# Antibody substitutions against a Paenibacillus sabuli flagellar protein

The target, a flagellar protein from Paenibacillus sabuli: MSELCVDHCTECGKVYQKNIRQLCGNCSAEMDRQLESLERYLLRHRDATTEQLAEGTQIPLVRIRGWIRSNKLAIAAYPNLADHCDLCQRPTRSGHLCTSCRTRISSDISDMFALERKRKDQARTALSYKFKS

The starting antibody Fv, with VH and VL each numbered sequentially: VH: DVQLQESGPGLVKPSQSLSLTCTVTGYSITSDVTWNWIRQFPGNKLEWMGYIYSSGRTKYNPSLKSRISITRDTSKNQFFLQLNSVTTEDTATYYCAIIQQGFNYWGQGTLVTVSA VL: DIVLTQSPTIMSVSPGEKVTLTCSASSSVDDFYMYWYQQKPGSSPKVWIYSTSTLASGVPARFSGSGSGTSYSLTISSMEAEDAASYFCLQTDELPYTFGGGTKLELK

A model of the two together, with the target as the first chain:
């Protein structure tokens, strides 16, 4: 006997048939209306900050920031919209990390690999010296 | 559960100031919603008076702008209405409310009568 | 200011009949910001419909909302005694927020 493919809606908690949005039908429609409202507001207020957008549209700031992070809200034309970096809390316009933090982490990872390679080379050289004896 | 409760004097003399408190329980007034004052006149007409937002920014009905002030005390989880230079036309039931789509809560209302 | 007009002020309807309440705006309103409130005597207004067509929690399925631009309606498919109340529309699209004058719905 097969089990139904159901889950709890990530917005309201109601049981619903699983879908790619992970939302029940009502909450999925509400998301669409909210995104449309954000777009209409921004056409009239191109310079709005994310906080001003939340105030003016009455859509929660955390929801707007999540949509910026996930690229569901297109912000290329709106210079004052931003989320914040998970590490330093400075403004970001996509993803979890600002460019500065992303670059620093990439550099640290590269340095770790370079140090590990140096350790391997030093161990290989030491082993080679030991065997000549 | 979210609850809002209005309090303040029920009788105010003309030319004085009306001061009301909204006490909020079950939700923080620093949350990113608008915190509104609305009044209902005899005859049931409703008027939005203004709001204070989580940032502390206020917006007022222009019909009241020179007379109205909305403030808050985040430590007490309260926000306040002050209406100056009242007349008998300010007699109404005053409500505090959240109006944010389906997240929508009103206090029970408090009648304020302006009379000599 | 956007003026919301509700007419008539009082509407009497027999049980089981379909009810349509109207709200006309003086200029176009973004339908995401159109609300309907129900208010019974001695009580504060309660949100009944928001975003034009979304029923608030606990509102019976016999209620529906529709509209766009300057013309909005609340419909009750079959009038029940408990539906007798005053109904107000509200727009929050533009400041100042404005309410309609209300329609008192009575059971005939």
């Amino acid at each position: 006997m097969s089990e139904l493919c159901v889950d709890h809606c990530t917005e309201c908690g109601k049981v619903y048939q699983k879908n790619i949005r992970q939302l029940c039908g009502n909450c999925s429609a509400e998301m669409d209306r909210q995104l449309e409202s954000l777009e209409r507001y921004l056409l009239r207020h191109r310079d709005a900050t994310t906080e001003q957008l939340a105030e003016g549209t009455q859509i929660p700031l955390v929801r707007i920031r999540g949509w910026i992070r996930s690229n569901k809200l297109a912000i290329a034309a709106y210079p004052n919209l931003a989320d914040h970096c998970d590490l330093c809390q400075r403004p970001t316009r996509s993803g979890h990390l600002c460019t500065s933090c992303r670059t620093r982490i990439s550099s640290d990872i590269s340095d770790m690999f370079a140090l590990e390679r140096k350790r391997k080379d030093q161990a290989r050289t030491a082993l080679s010296y030991k065997f000549k004896s | 559960d979210v609850q809002l409760q209005e309090s303040g004097p029920g009788l105010v003399k003309p030319s004085q100031s009306l001061s009301l408190t909204c006490t909020v329980t079950g939700y923080s007034i620093t949350s990113d919603v608008t915190w509104n004052w609305i009044r209902q006149f005899p005859g049931n007409k409703l008027e939005w008076m203004g709001y204070i937002y989580s940032s502390g920014r206020t917006k007022y009905n222009p019909s009241l702008k020179s007379r109205i002030s909305i403030t808050r005390d985040t430590s007490k989880n309260q926000f306040f209405l002050q209406l100056n230079s009242v007349t008998t036309e300010d007699t109404a039931t005053y409500y505090c409310a959240i109006i944010q789509q389906g997240f929508n809560y009103w206090g029970q209302g408090t009648l304020v009568t302006v009379s000599a | 200011d956007i003026v919301l007009t509700q007419s008539p002020t009082i509407m009497s309807v027999s049980p089981g009949e379909k009810v349509t309440l109207t709200c006309s705006a003086s200029s176009s309103v973004d339908d995401f910001y159109m609300y309907w409130y129900q208010q019974k005597p001695g009580s504060s207004p309660k949100v009944w419909i928001y975003s034009t067509s979304t029923l608030a929690s606990g509102v019976p399925a016999r209620f529906s909302g529709s509209g766009s631009g300057t013309s909005y309606s609340l419909t009750i498919s079959s009038m029940e005694a408990e539906d007798a109340a005053s109904y107000f529309c509200l727009q929050t699209d533009e400041l100042p927020y404005t309410f309609g004058g209300g329609t008192k719905l009575e059971l005939k």

Every structure and binding outcome here is predicted by computation, and none has been measured.

## Around target E55 and Q58

VH Y53 rests against target E55. Is VH Y53→F a help, a hindrance or neither for binding?

Neither, by prediction, so the parent sequence stays. Phenylalanine lies against target A54 and E55, suggesting that the ring serves here without its hydroxyl.

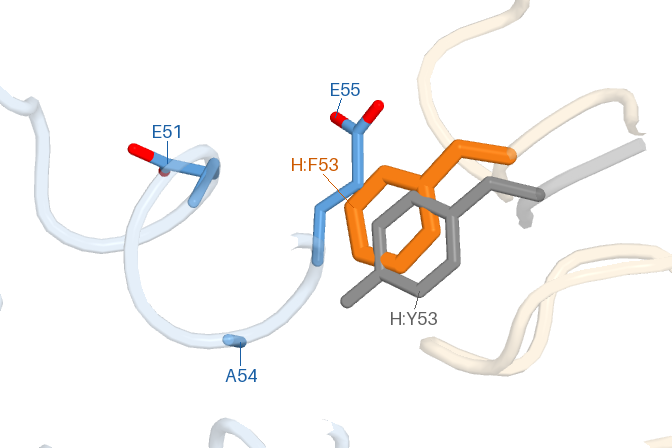
VH Y53→F beside target E51, A54 and E55, with the old side chain gray, the new one orange and the target's residues blue. Throughout, dashed lines are the polar contacts of just the one model drawn; the text follows the consensus of the predictions, so the two can differ.

VH K59 grazes target E55, and VL Y97 hydrogen-bonds to target Q58. Does VH K59→N / VL Y97→V hurt or help?

It hurts predicted binding badly and is dropped. No reliable bound structure emerges, so the contacts cannot show which substitution is responsible.

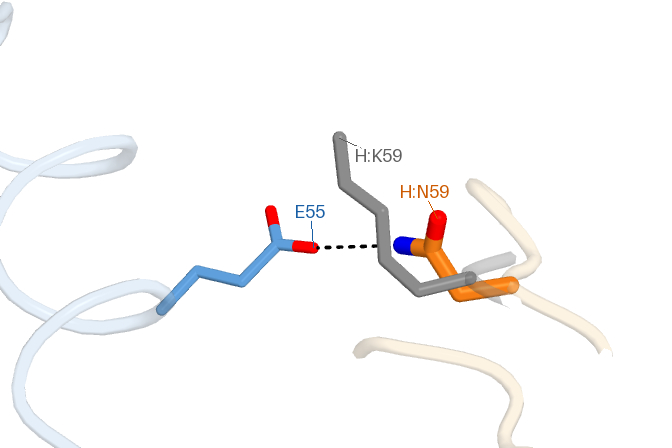
VH K59→N near target E55.

VH V33 has no consistent target contact, while VL Y97 has its bond to target Q58. Does VH V33→A / VL Y97→R bind more tightly or more loosely than the parent sequence?

More tightly, in the model, and this candidate becomes the parent sequence. VH A33 makes no consistent contact either, VL R97 only brushes target Q58, and VL Y33 now leans on that glutamine. These small shifts do not clearly explain the gain.

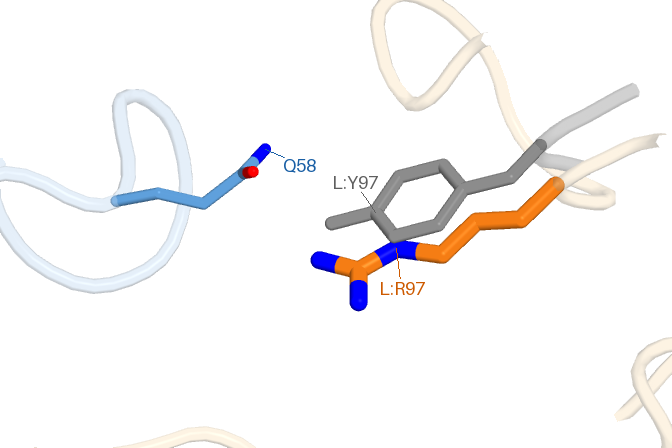
VL Y97→R next to target Q58.

VH W35 has no lasting hold on the target, and VL R97 just reaches target Q58. Would VH W35→Y / VL R97→Y outcompete the parent sequence?

Plausibly not: they are predicted to be evenly matched, and neither substitution is kept. VH Y35 also lacks steady contact. VL Y97 regains its hydrogen bond and VH Q101 engages target Q58, but VL Y33 loses its packing there, so the changes may offset one another.

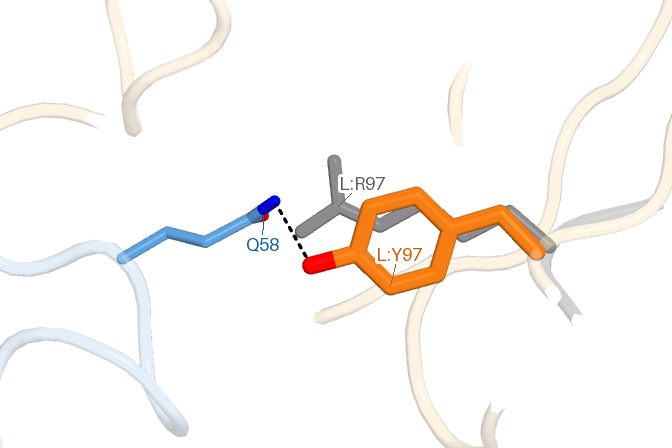
VL R97→Y next to target Q58.

## The CDR1 loops and VH CDR3

VL Y33 hydrogen-bonds to target S37 and sits against target T57 and Q58. What is the verdict on VL Y33→L?

A predicted help, and it joins the parent sequence. Leucine keeps the packing but cannot make the hydrogen bond. VL D30 bonds to target S37 instead, VH Q101 bonds to target Q58, and VH R57 meets target Q52. The smaller nonpolar side chain may let its polar neighbors settle closer.

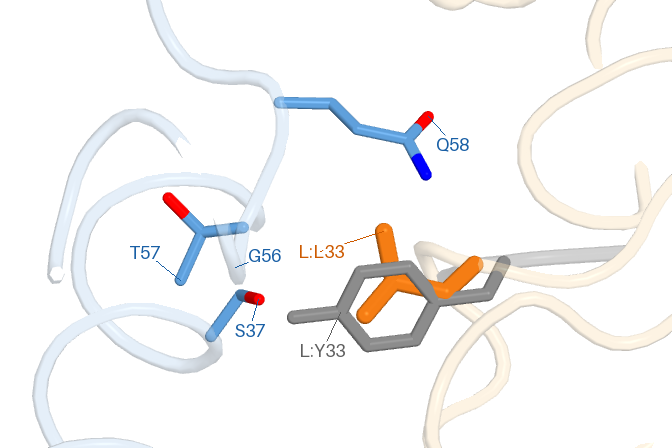
VL Y33→L among target S37, T57 and Q58.

VH D32 hydrogen-bonds to the backbone of target L61, and VH Q101 to target Q58. Is binding helped or hurt by VH D32→I / VH Q101→N?

It is hurt severely in the prediction, which finds no dependable placement, and the pair is discarded. Isoleucine has no side-chain hydrogen-bonding group, and asparagine is shorter than glutamine. Either could matter.

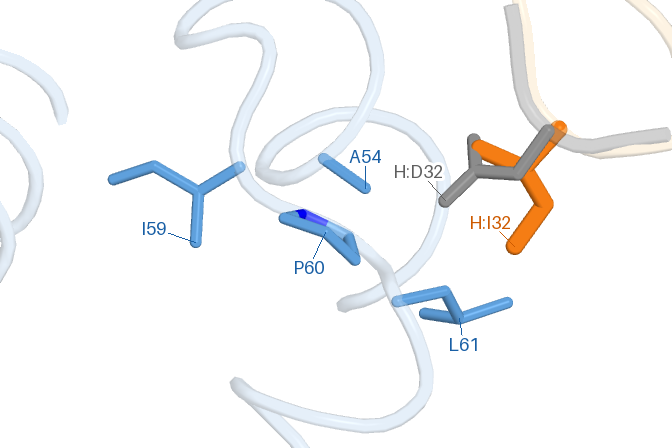
VH D32→I, laid onto the earlier design's pose, near target I59, P60 and L61.

VL F32 lies across target R33, Q34, S37 and I59, and VL Y35 hydrogen-bonds to target Q58. Is the grip tighter or looser with VL F32→Y / VL Y35→W?

Looser, as computed, so the parent sequence stands. VL Y32 keeps the packing and adds hydrogen bonds to target E30 and Q34. However, VL W35 scarcely reaches target Q58, which also loses VH Q101 and VL L33. Disruption around that glutamine may outweigh the new bonds.

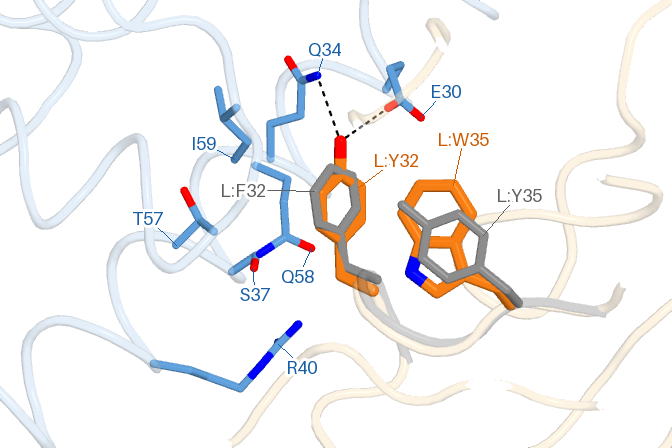
VL F32→Y / VL Y35→W with target E30, Q34, S37, Q58 and I59.

VH Q101 bonds to target Q58, and VL F32 covers the patch from target R33 to S37 along with I59. Would VH Q101→S / VL F32→S beat the parent sequence to the target?

No, it is expected to lose by a wide margin and is set aside. VH S101 hardly meets target Q58, and VL S32 offers only a hydrogen bond to target S37. The salt bridge from VL E94 to target R44 also goes. Serine is probably too small for one or both jobs.

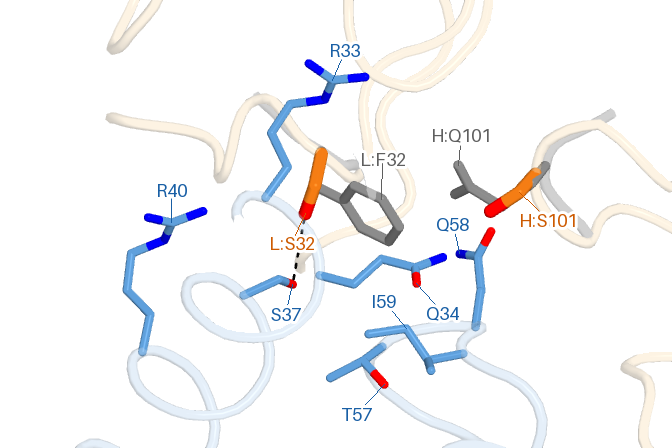
VH Q101→S / VL F32→S with target R33, Q34, S37, Q58 and I59.

VH Q100 starts out touching target Q58 and bonding to its backbone, while VL F32 has its broad patch. Is VH Q100→L / VL F32→L a help or a hindrance?

A large predicted hindrance, and it is not kept. VH L100 touches target Q58 and P60 without the hydrogen bond, and VL L32 reaches only target R33. Bonding around target Q58 rearranges, and VL Y35 lets go. Lost polarity and lost surface are both plausible causes.

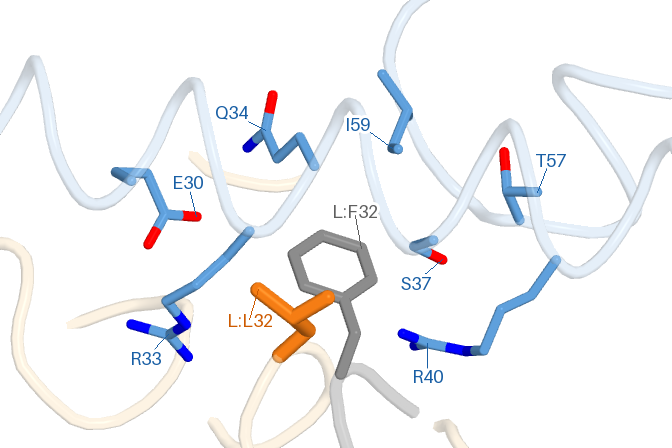
VL F32→L facing target R33, Q34, S37 and I59.

## The target's acidic stretch and its helix around R33

VH R57 forms a salt bridge with target E55 and touches target Q52, while VL R97 skims target Q58. Does VH R57→S / VL R97→M help or hurt?

It hurts in the model, leaving the parent sequence in place. VH S57 hydrogen-bonds to target E55 and VH K59 takes up a salt bridge there, while VL M97 remains marginal. VL E94 loses target R44. A long cation at VH 57 probably suits this acidic surface better, though the paired substitutions leave that uncertain.

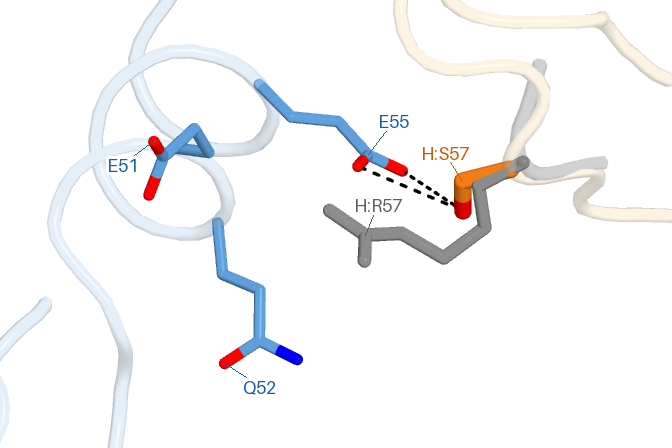
VH R57→S near target E51, Q52 and E55.

VL F32 contacts target R33, Q34, S37 and I59. Does VL F32→L on its own tighten or loosen binding?

It loosens predicted binding and is rejected. Leucine retains the contacts except target S37, but VH Q101 loses its bond to target Q58 and VL L33 leaves target T57. The broad ring seems to seat the surrounding residues better. The loss is smaller than with VH Q100→L included, suggesting that substitution carries its own cost.

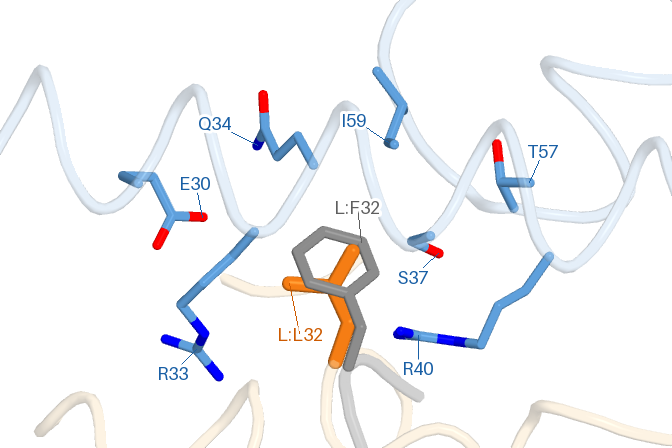
VL F32→L facing target R33, Q34, S37 and I59.

VL S53, in CDR2, makes only glancing contact with target R33. Would VL S53→Y outcompete the parent sequence?

Plausibly not: the model puts them about level, so serine stays. Tyrosine settles against target R33 while VL F32 loses that contact, apparently trading one ring for another.

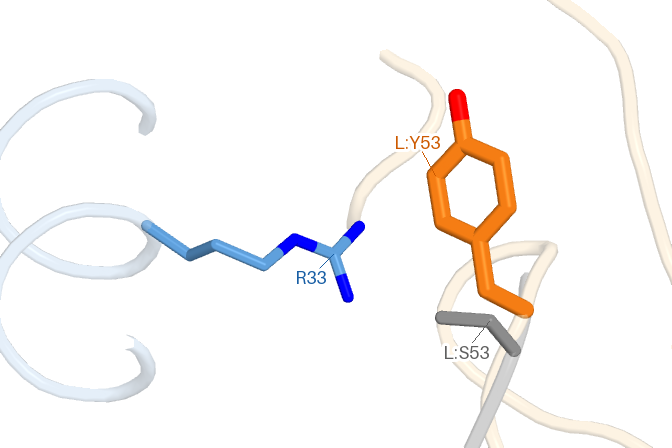
VL S53→Y beside target R33.

## VH CDR1 at target P60 and L61

VH D32 bonds to the backbone of target L61, and VL D31 forms a salt bridge with target R40. How does VH D32→E / VL D31→S fare?

It is a predicted help and becomes the parent sequence. VH E32 keeps the backbone bond and also packs against target P60 and L61, and VH R57 gains a salt bridge to target E51. VL S31 merely grazes target R33. Target R40 loses salt bridges to VL D30 and D31 but gains a bond to the VL S28 backbone. Glutamate's reach may improve the fit, although neither substitution is tested alone.

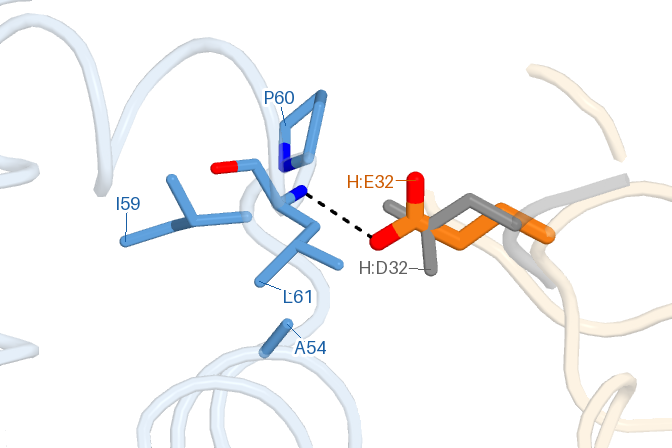
VH D32→E near target I59, P60 and L61.

VH E32 holds target P60 and L61, and VL L33 rests on target T57 and Q58. Does returning to the starting residues, VH E32→D / VL L33→Y, hurt or help?

It hurts predicted binding greatly and is not adopted. Both restored residues keep the same local contacts, and VL D30 regains its salt bridge to target R40. Yet the links from VH R57 to target E51, VH Q101 to target Q58 and VL S28 to target R40 disappear. These positions may act by positioning other residues.

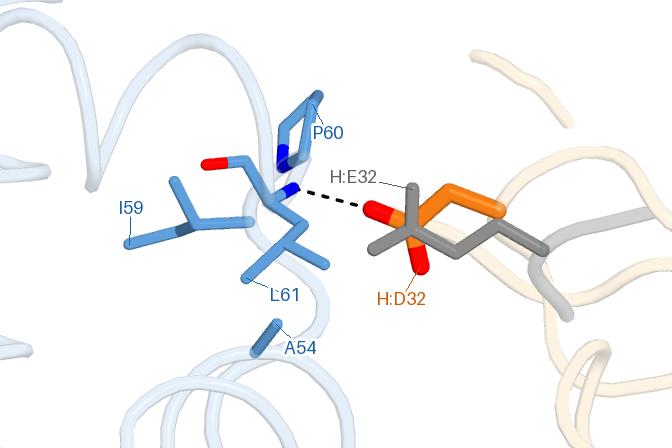
VH E32→D near target I59, P60 and L61.

VH E32 bonds to the backbone of target L61, and VH Y53 lies against target E55. Does VH E32→Q / VH Y53→R bind more tightly or more loosely?

Far more loosely, by prediction, so it is dropped. No trustworthy complex forms, leaving it unclear whether the lost charge, the lost ring or the added arginine is responsible.

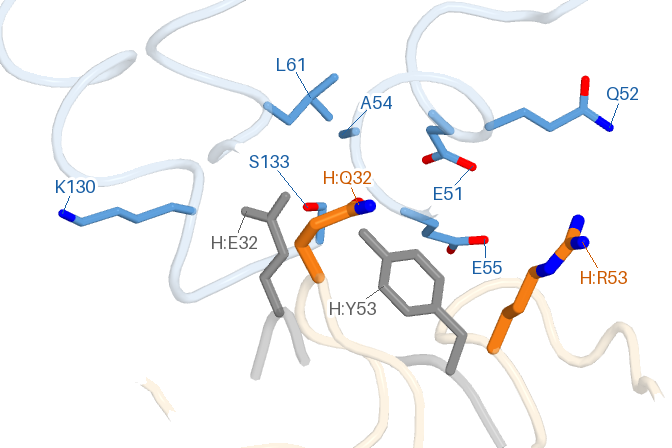
VH E32→Q / VH Y53→R with target E51, A54, E55 and L61.

## What the target wants

The best design carries VH D32→E / VH V33→A / VL D31→S / VL Y33→L / VL Y97→R. It is predicted to bind far better than the start, with moderate confidence in its interface.

Its sequence: VH: DVQLQESGPGLVKPSQSLSLTCTVTGYSITSEATWNWIRQFPGNKLEWMGYIYSSGRTKYNPSLKSRISITRDTSKNQFFLQLNSVTTEDTATYYCAIIQQGFNYWGQGTLVTVSA VL: DIVLTQSPTIMSVSPGEKVTLTCSASSSVDSFLMYWYQQKPGSSPKVWIYSTSTLASGVPARFSGSGSGTSYSLTISSMEAEDAASYFCLQTDELPRTFGGGTKLELK

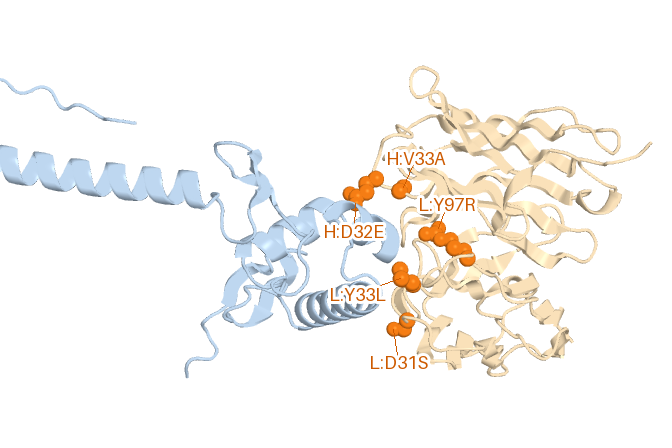
The whole final complex, with the target pale blue, the binder pale orange and the side chains that differ from the start as orange spheres.

The predictions favor surrounding target Q58 with hydrogen-bonding partners, namely VH Q101, VL Y35 and VL T92, with VH Q100 alongside. They favor a broad aromatic ring at VL 32, over target R33, Q34, S37 and I59, and leucine rather than tyrosine at VL 33.

On the target's acidic side, the preferred design places VH R57 against E51 and E55, supported by VH Y51 and either tyrosine or phenylalanine at VH 53. Acidic VL D93 and E94 serve the target's basic R40 and R44 patch, and a carboxylate at VH 32, glutamate in the best design, meets the backbone of target L61.

The predictions argue against shrinking VL F32. They also caution against shortening VH R57 or Q101, replacing VH Q100 or VL Y35, and neutralizing VH 32, though those changes appear only in pairs. An added hydrogen bond or salt bridge does not reliably improve predicted binding when contacts elsewhere are lost.